The surface covered by this nanobody lay on a glutathione S-transferase from Alphaproteobacteria. It was largely helical, with charged side chains interspersed among isoleucines and methionines, and it extended onto an adjoining loop. All structures and effects on binding described here came from a computational prediction, so they are plausible estimates rather than measurements.

Target sequence: MKLIISTTSPYSRKCRVMVRELGLDGQVEEIESHPFDDDPELLAANPLGRVPCLVLDDGQAYTESALIADYLCEQAGDPWPRDWNDRRLEALGNGLLDLTVARRVEMVRDEGIQSDYWIGRRERGIMRAIDELEMAVGALDTPLAQGPLTMAVALSYMDFRYPESQWRAGRPHLKSLLEAWEARPSFKATPPPVGA

Starting nanobody: EVQLVESGGGVVQPGGSLRLSCAASGFTFSEFTMSWVRQAPGKGPEWVSSILWLFHTTLYADSVKGRFTISRDNSKNTLYLQMNSLRPEDTALYYCAKEDDPTDELEYSSQGTLVTVSS

Folding the sequences together gives this model.
Amino acid sequence: MKLIISTTSPYSRKCRVMVRELGLDGQVEEIESHPFDDDPELLAANPLGRVPCLVLDDGQAYTESALIADYLCEQAGDPWPRDWNDRRLEALGNGLLDLTVARRVEMVRDEGIQSDYWIGRRERGIMRAIDELEMAVGALDTPLAQGPLTMAVALSYMDFRYPESQWRAGRPHLKSLLEAWEARPSFKATPPPVGA
Amino acid sequence: EVQLVESGGGVVQPGGSLRLSCAASGFTFSEFTMSWVRQAPGKGPEWVSSILWLFHTTLYADSVKGRFTISRDNSKNTLYLQMNSLRPEDTALYYCAKEDDPTDELEYSSQGTLVTVSS
Repeated sequence: MKLIISTTSPYSRKCRVMVRELGLDGQVEEIESHPFDDDPELLAANPLGRVPCLVLDDGQAYTESALIADYLCEQAGDPWPRDWNDRRLEALGNGLLDLTVARRVEMVRDEGIQSDYWIGRRERGIMRAIDELEMAVGALDTPLAQGPLTMAVALSYMDFRYPESQWRAGRPHLKSLLEAWEARPSFKATPPPVGA
Repeated sequence: EVQLVESGGGVVQPGGSLRLSCAASGFTFSEFTMSWVRQAPGKGPEWVSSILWLFHTTLYADSVKGRFTISRDNSKNTLYLQMNSLRPEDTALYYCAKEDDPTDELEYSSQGTLVTVSS
């Protein structure tokens, strides 16, 4: 199988971490493609032009990190809990990624065309989301599930793109969750690039 | 106990500048969005500017955009408002506010700091 990724994409990082955690490293080759380059191989596999994209040996392609994540779990024999609480937490974590990525994309536009309204609206959504997730993570028995993983990827993305943020203050459960994932070989093997 | 103490007001001519400060204590300053609110004589309170706590996004009322700059120093528990190109309509009593509970924030503010813009 081939996984088309970008090293700056948090959605790609989630899938890259899962390949390692699920013991699928020997079956999956990572192919780097930045989505803004519009590589013909990426566009042929994914009409949305987004990473990650999983391409099977028979040419079947799966896109969107949530679908890819479920496929990878099934290939590994479904070792992680996947009850409705985990599904809910993954959905909130993906929403947090969506808000943080969308805010970043707006902030890299020229200042004269940036929307203060959308920047503030997304940031306030991020603020509410991390408070909700702080309460929810405190009740978890294990960090080894799609929900907590997605949260950890989102928090690490905030450290990458928003290094001045102090999201840890008042959020000891999220802080501990990210520390637990950062200690794992899968996270250590998939850092975002320095200076990007 | 939450306390918000404003300073730096004064009398300036139109086109002049002032820098307001707000010393905060009794809460973890870095965890809260902070705002400036002003009240002109005979008018209700008017929101001026906010700085969000997470990424420090700054937001401004249309009447002050391009002239005022909000900032914060979390190491000093201090909020600032740099006011440039001041106009007579900027004359008001200026307060800082902690956004989680605006009613409580108003209760903990001292007297605000008066800005008078006149020739």

Numbering runs sequentially along each chain, without an antibody numbering scheme. Substitutions were always in the binder, and each trial was compared with the baseline, meaning the best design up to that point.

## Trial 1: positions 52 and 57

Leu52Asn/Thr57Asn came first, and the predicted call was much weaker binding. In the starting design, Leu52 lay against the target's Glu123 and Arg124, while Thr57 hydrogen-bonded to target Arg103 and Glu123 and touched Ile119. The variant could not be placed reliably, so its contacts were unknown. Asparagine is more polar than leucine and holds its hydrogen-bonding groups differently from threonine, so either substitution could have been responsible.

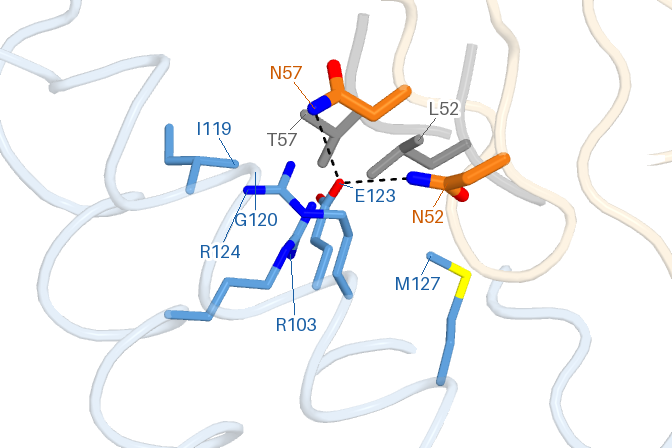
Thr57Asn and Leu52Asn near target Arg103, Glu123 and Arg124, with old side chains in gray, new ones in orange and target residues in blue. The close-ups each come from a single predicted structure, whose polar contacts are dashed; the text follows the consensus of the predictions, so the two can differ.

## Trial 2: positions 55 and 59

The variant assessed here was Phe55Ile/Leu59Phe, and its modelled binding was far weaker than the baseline's. Phe55 had nestled among target Arg103, Glu123, Ile126, Met158, Tyr162 and Ser165, whereas Leu59 had only grazed the surface. No dependable complex emerged. Isoleucine probably could not fill the space left by the aromatic ring, although the added bulk at 59 may also have mattered.

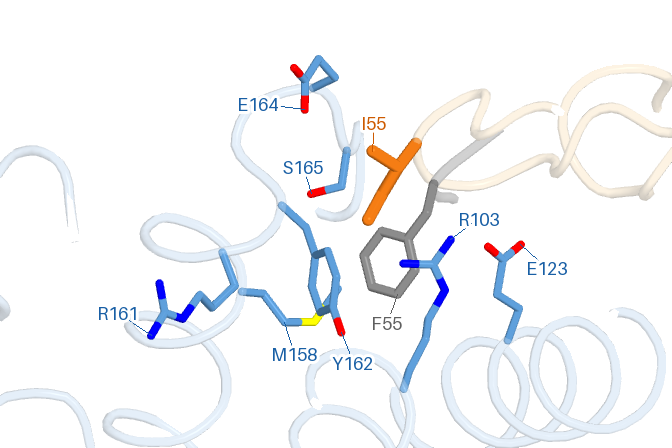
Phe55Ile among target Arg103, Glu123, Met158, Tyr162 and Ser165.

## Trial 3: positions 54 and 59

The Leu54Gly/Leu59Asp variant showed much poorer predicted binding. Leu54 had rested against target Glu123 and a hydrophobic patch of Ile126, Met127, Met158 and Trp167. Glycine removed that side chain, and aspartate at 59 put a negative charge at a position that had been near target Asp116. Both were plausible costs, but the variant's placement was too uncertain to check either.

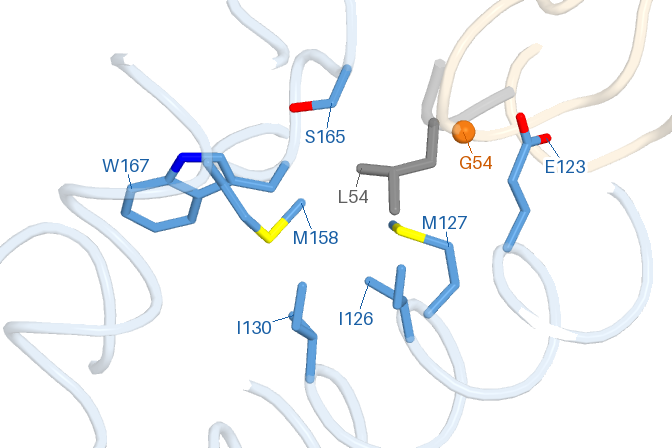
Leu54Gly beside target Ile126, Met127, Met158 and Trp167.

## Trial 4: positions 52 and 102

For Leu52Phe/Pro102Arg, the predicted call was enhanced binding. Phe52 kept the leucine's contacts with target Glu123 and Arg124 and also reached Gly120 and Met127. Arg102 brushed target Arg128 and Met135, where proline had made no consistent contact.

Nearby, binder Leu54 exchanged target Glu123 and Met158 for Ile130 and a backbone hydrogen bond with Gln166, while binder Phe55 lost target Ile126. Broader packing at 52 or a loop freed of its proline could have explained the gain. Both substitutions entered the baseline.

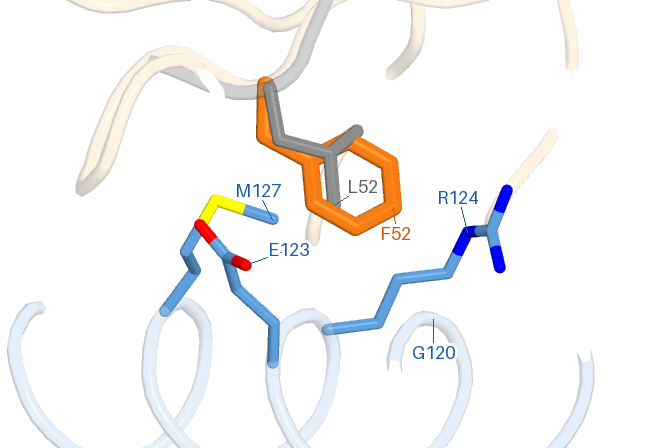
Leu52Phe with target Gly120, Glu123, Arg124 and Met127.

## Trial 5: positions 33, 52 and 101

Next to be assessed was Thr33Asn/Phe52Leu/Asp101Asn, whose computed binding was stronger than the baseline's. The restored Leu52 touched only target Glu123, but Asn33 settled against target Met127, which threonine had merely skimmed. Binder Leu54 and Phe55 picked up target Met158, and Phe55 regained target Ile126.

Asp101 had sat close to the target's Asp131, so the neutral amide plausibly relieved a repulsion, though its share of the gain was not isolated. This became the baseline, differing from the start by Thr33Asn/Asp101Asn/Pro102Arg.

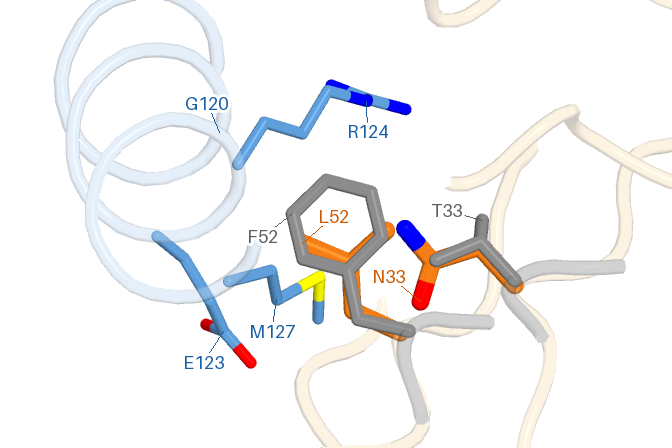
Phe52Leu and Thr33Asn near target Glu123, Arg124 and Met127.

## Trial 6: positions 53, 57 and 58

The Trp53Phe/Thr57Leu/Thr58Pro variant showed far poorer modelled binding. Phe53 kept target Met127 and Gln166 but lost Arg171. Leu57 leaned on target Ile119 and, lacking a hydroxyl, gave up the hydrogen bonds to Arg103 and Glu123. That loss was a likely contributor. Pro58 stayed as marginal to the interface as threonine had been, but it may have strained the binder's backbone.

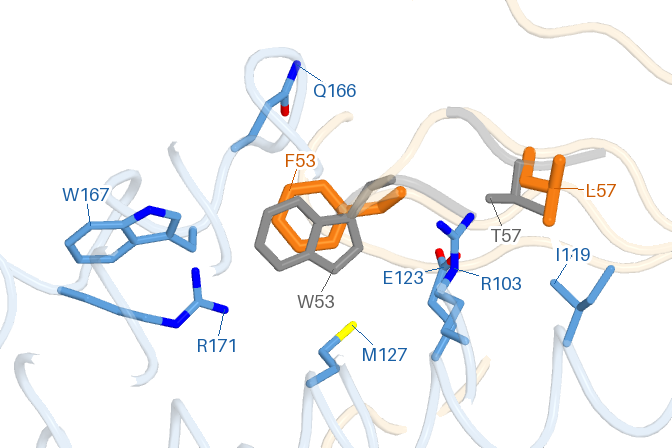
Trp53Phe and Thr57Leu with target Arg103, Ile119, Glu123, Met127 and Arg171.

## Trial 7: positions 53 and 102

The prediction for Trp53Gly/Arg102Ser was sharply reduced binding. Tryptophan had covered target Met127, Gln166 and Arg171, while glycine hardly reached Met127. Binder Leu54 swapped target Met127 for Ile130, and the backbone of binder Phe55 lost its hydrogen bond to target Glu123. Ser102, like the arginine, only grazed target Arg128. Glycine may have loosened the loop carrying positions 54 and 55, although an effect at 102 could not be excluded.

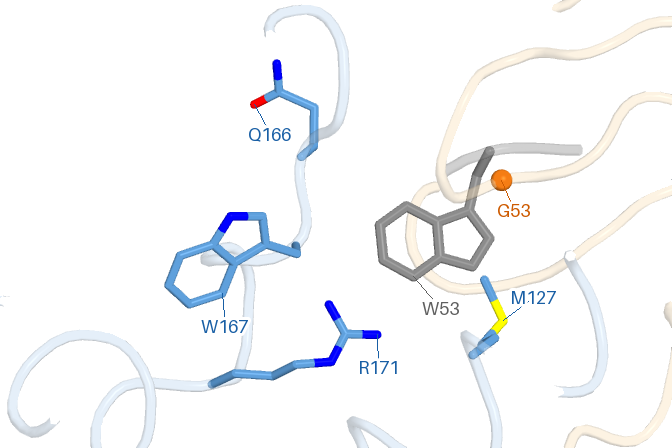
Trp53Gly beside target Met127, Gln166, Trp167 and Arg171.

## Trial 8: positions 31, 52 and 53

This trial assessed Glu31Val/Leu52Asn/Trp53Glu, and its expected binding was much weaker than the baseline's. Locally, the contacts looked reasonable: Val31 met target Ala169, Asn52 still touched target Glu123, and Glu53 kept target Met127 while forming a salt bridge with Arg171.

However, binder Leu54 lost target Ile126, binder His56 lost target Gln166, and the Phe55 backbone bond to target Glu123 disappeared. Salt bridges often contribute little because charged groups must shed water to form them, and this one apparently did not offset the disruption.

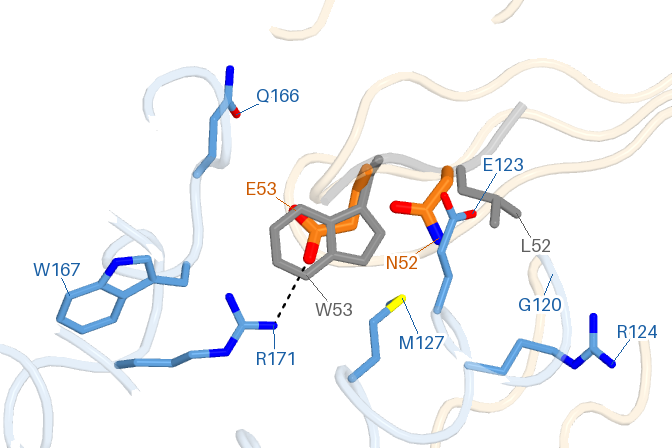
Trp53Glu and Leu52Asn near target Glu123, Met127 and Arg171.

## Trial 9: positions 53, 54 and 59

The Trp53Tyr/Leu54Val/Leu59Ile variant showed poorer predicted binding. Tyr53 retained target Met127 and Gln166 and hydrogen-bonded to Arg171. The shorter Val54 kept target Met127 and its backbone bond with Gln166, but no longer reached Ile126, Met158 or Trp167. Ile59 lost target Ile119, and the Phe55 backbone bond to target Glu123 went too. Thinner hydrophobic packing was a reasonable explanation, with no single substitution proven responsible.

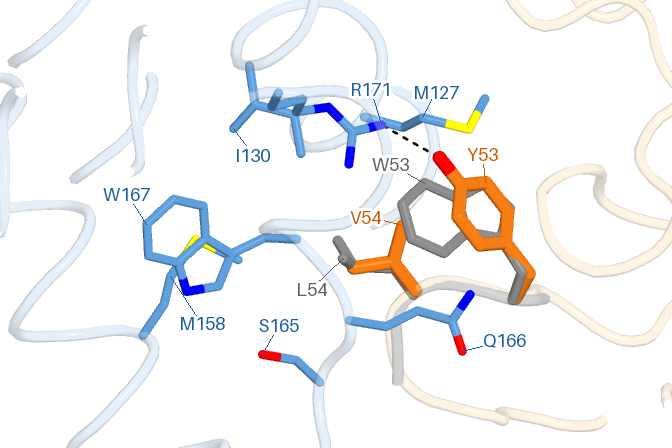
Leu54Val and Trp53Tyr with target Met127, Met158, Gln166, Trp167 and Arg171.

## Trial 10: position 32

Phe32Tyr was tried alone, and the predicted call was essentially no change in binding. Neither ring made a lasting contact with the target, so the added hydroxyl presumably had nothing there to engage. The baseline kept Phe32.

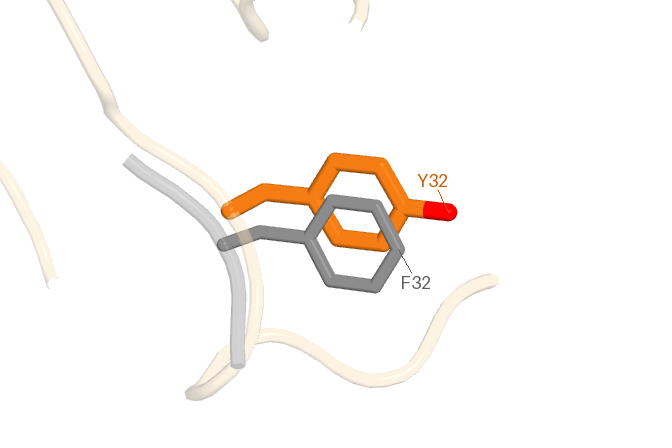
Phe32Tyr, with no target residue close enough to be drawn.

## Trial 11: positions 59 and 104

Here the variant was Leu59Tyr/Asp104Gln, and its computed binding fell far below the baseline's. Tyr59 kept target Asp116 and hydrogen-bonded to the backbone of Gly120, but gave up Ile119. Gln104 stayed against target Arg124, while the aspartate's salt bridge with target Arg128 became a hydrogen bond.

Binder Tyr60 also lost its backbone bond to target Asp116, and binder Phe55 and His56 lost target Ile126 and Gln166, respectively. The missing charge, displacement by the larger ring, or both could have accounted for the drop.

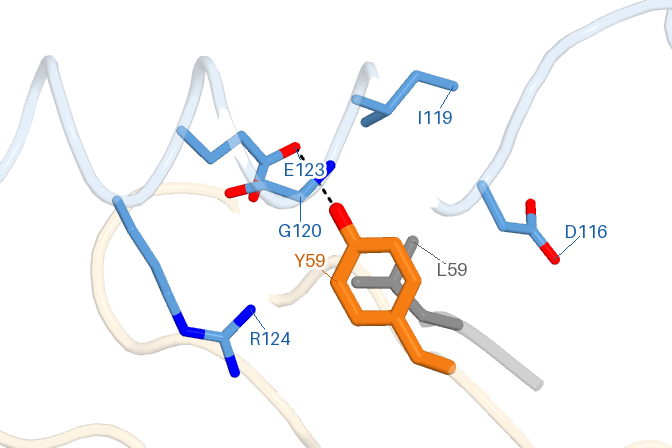
Leu59Tyr beside target Asp116, Ile119 and Gly120.

## Trial 12: positions 33, 52 and 57

The Asn33Tyr/Leu52Phe/Thr57Trp variant showed much poorer modelled binding. In the baseline, Asn33 touched target Met127, Leu52 touched target Glu123, and Thr57 bonded to target Arg103 and Glu123. The variant had no trustworthy placement for comparison. Since Phe52 had been accommodated in trial 4, suspicion fell on the other substitutions or on the combined crowding of the aromatic rings.

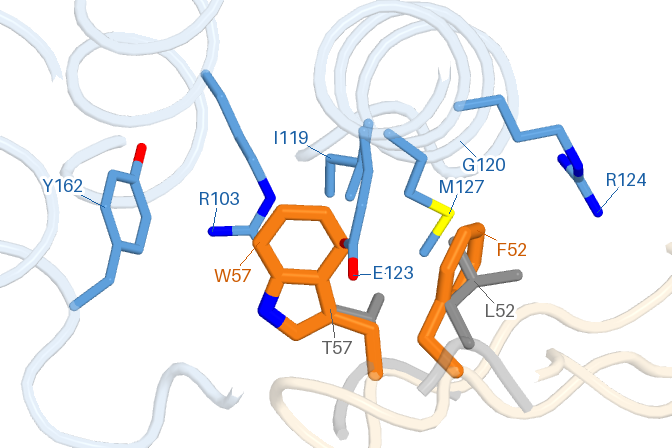
Thr57Trp and Leu52Phe, laid onto the earlier design's pose, near target Arg103, Ile119, Glu123 and Met127.

## Trial 13: position 58

For Thr58Arg, the predicted call was about the same binding. Arginine might in principle have paired with the target's Asp116, but it only brushed that residue, as threonine had. The substitution was not carried forward.

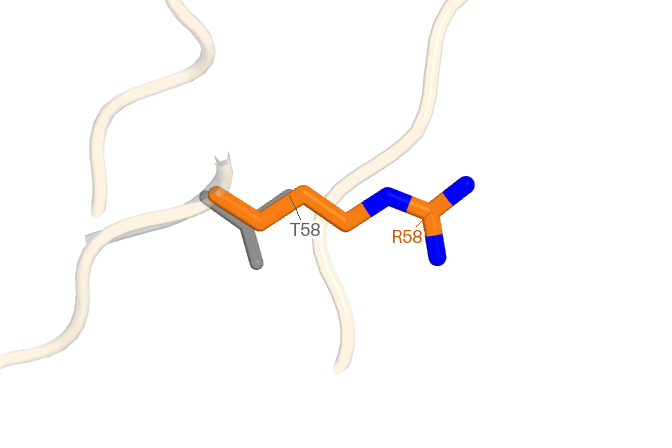
Thr58Arg, with no target residue near enough to appear.

## Trial 14: positions 32 and 58

Phe32Tyr/Thr58Lys was assessed next, and its expected binding was on par with the baseline's. Tyr32 again found no steady partner, and Lys58 remained at the fringe of target Asp116. Both side chains appeared peripheral to the interface, and the baseline stood.

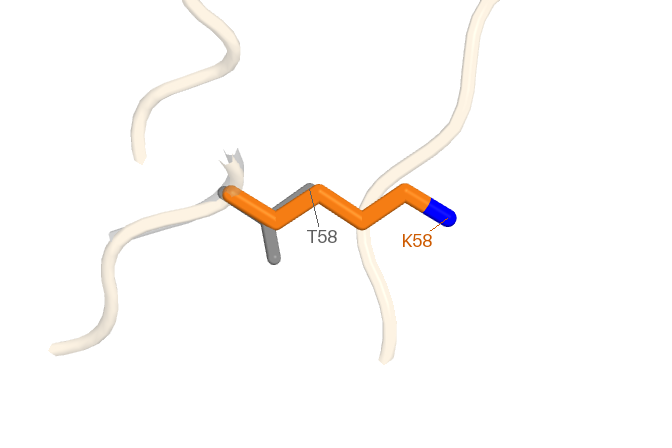
Thr58Lys, with no target residue within drawing distance.

## Trial 15: position 53

The Trp53Val variant showed better predicted binding. Valine kept target Met127 and let go of Gln166 and Arg171. Around it, binder Ser50 gained a hydrogen bond to target Arg124, and binder Leu54 gained target Glu123 and Ile130 while losing its backbone bond with Gln166. Binder Asn33 came away from target Met127.

As the only substitution, valine could take the credit. A compact, branched side chain may have let its neighbours seat better while restraining the loop more than glycine could. The result also suggested that losing the tryptophan's bulk did not by itself explain trials 6 to 9. Val53 joined the baseline.

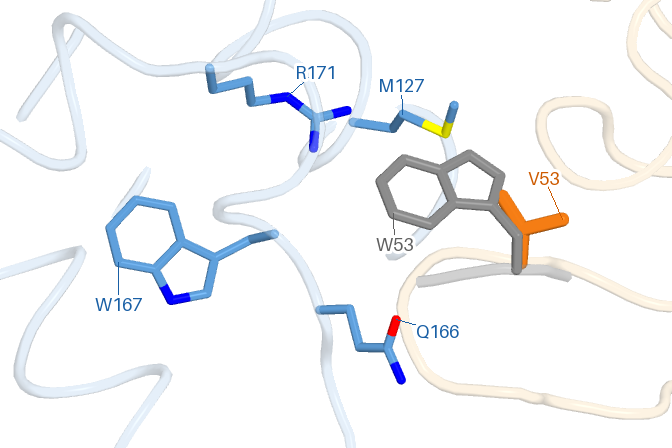
Trp53Val with target Met127, Gln166, Trp167 and Arg171.

## Trial 16: positions 54 and 57

The prediction for Leu54Gln/Thr57Met was greatly reduced binding. Gln54 hydrogen-bonded to target Ser165 and Arg171 but abandoned the leucine's packing against Glu123, Ile126, Met127, Ile130 and Trp167. Met57 touched target Met107 and Glu123 without the threonine's hydrogen bonds. Each site seemed to have received the chemistry suited to the other, and a new salt bridge from binder Arg102 to target Glu132 did not compensate.

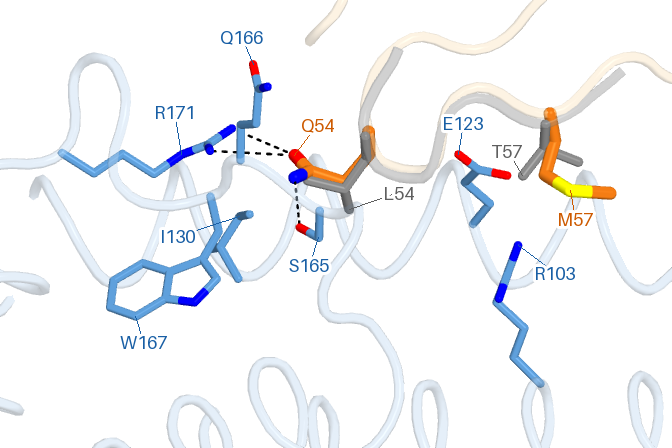
Leu54Gln and Thr57Met near target Arg103, Glu123, Ser165 and Arg171.

## The best design and what the target favored

The best design overall was that of trial 15, carrying Thr33Asn/Trp53Val/Asp101Asn/Pro102Arg. It had a confidently modelled interface and was predicted to bind far better than the start.

Final nanobody: EVQLVESGGGVVQPGGSLRLSCAASGFTFSEFNMSWVRQAPGKGPEWVSSILVLFHTTLYADSVKGRFTISRDNSKNTLYLQMNSLRPEDTALYYCAKEDNRTDELEYSSQGTLVTVSS

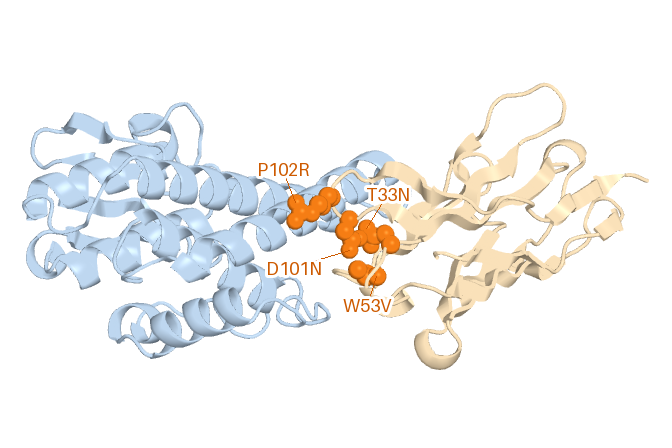
The whole final complex, with the target in pale blue, the binder in pale orange and side chains that differ from the start as orange spheres.

The predictions favored a hydrophobic centre, with binder Leu54 against target Ile126, Met127, Ile130 and Trp167, and binder Phe55 against target Ile126, Met158 and Tyr162. Beside it, they favored a small hydroxyl-bearing Thr57 bonded to target Arg103 and Glu123, and a compact Val53 on target Met127. Leucine and phenylalanine both appeared at 52 in improved designs. Around the edge, binder Leu59 covered target Asp116 and Ile119, and binder Lys65, Glu99 and Asp104 paired with target Asp116, Arg124 and Arg128, respectively. Position 101 was neutral in the best designs, while Tyr32, Arg58 and Lys58 made little difference.

Most of the cautions came from combined substitutions and were correspondingly less certain. The predictions argued against shrinking 54 or making it polar, removing the ring at 55, and replacing Thr57 with a larger side chain. They also disfavored designs with asparagine at 52, glycine or glutamate at 53, proline at 58, a replacement for Leu59, or no negative charge at 104.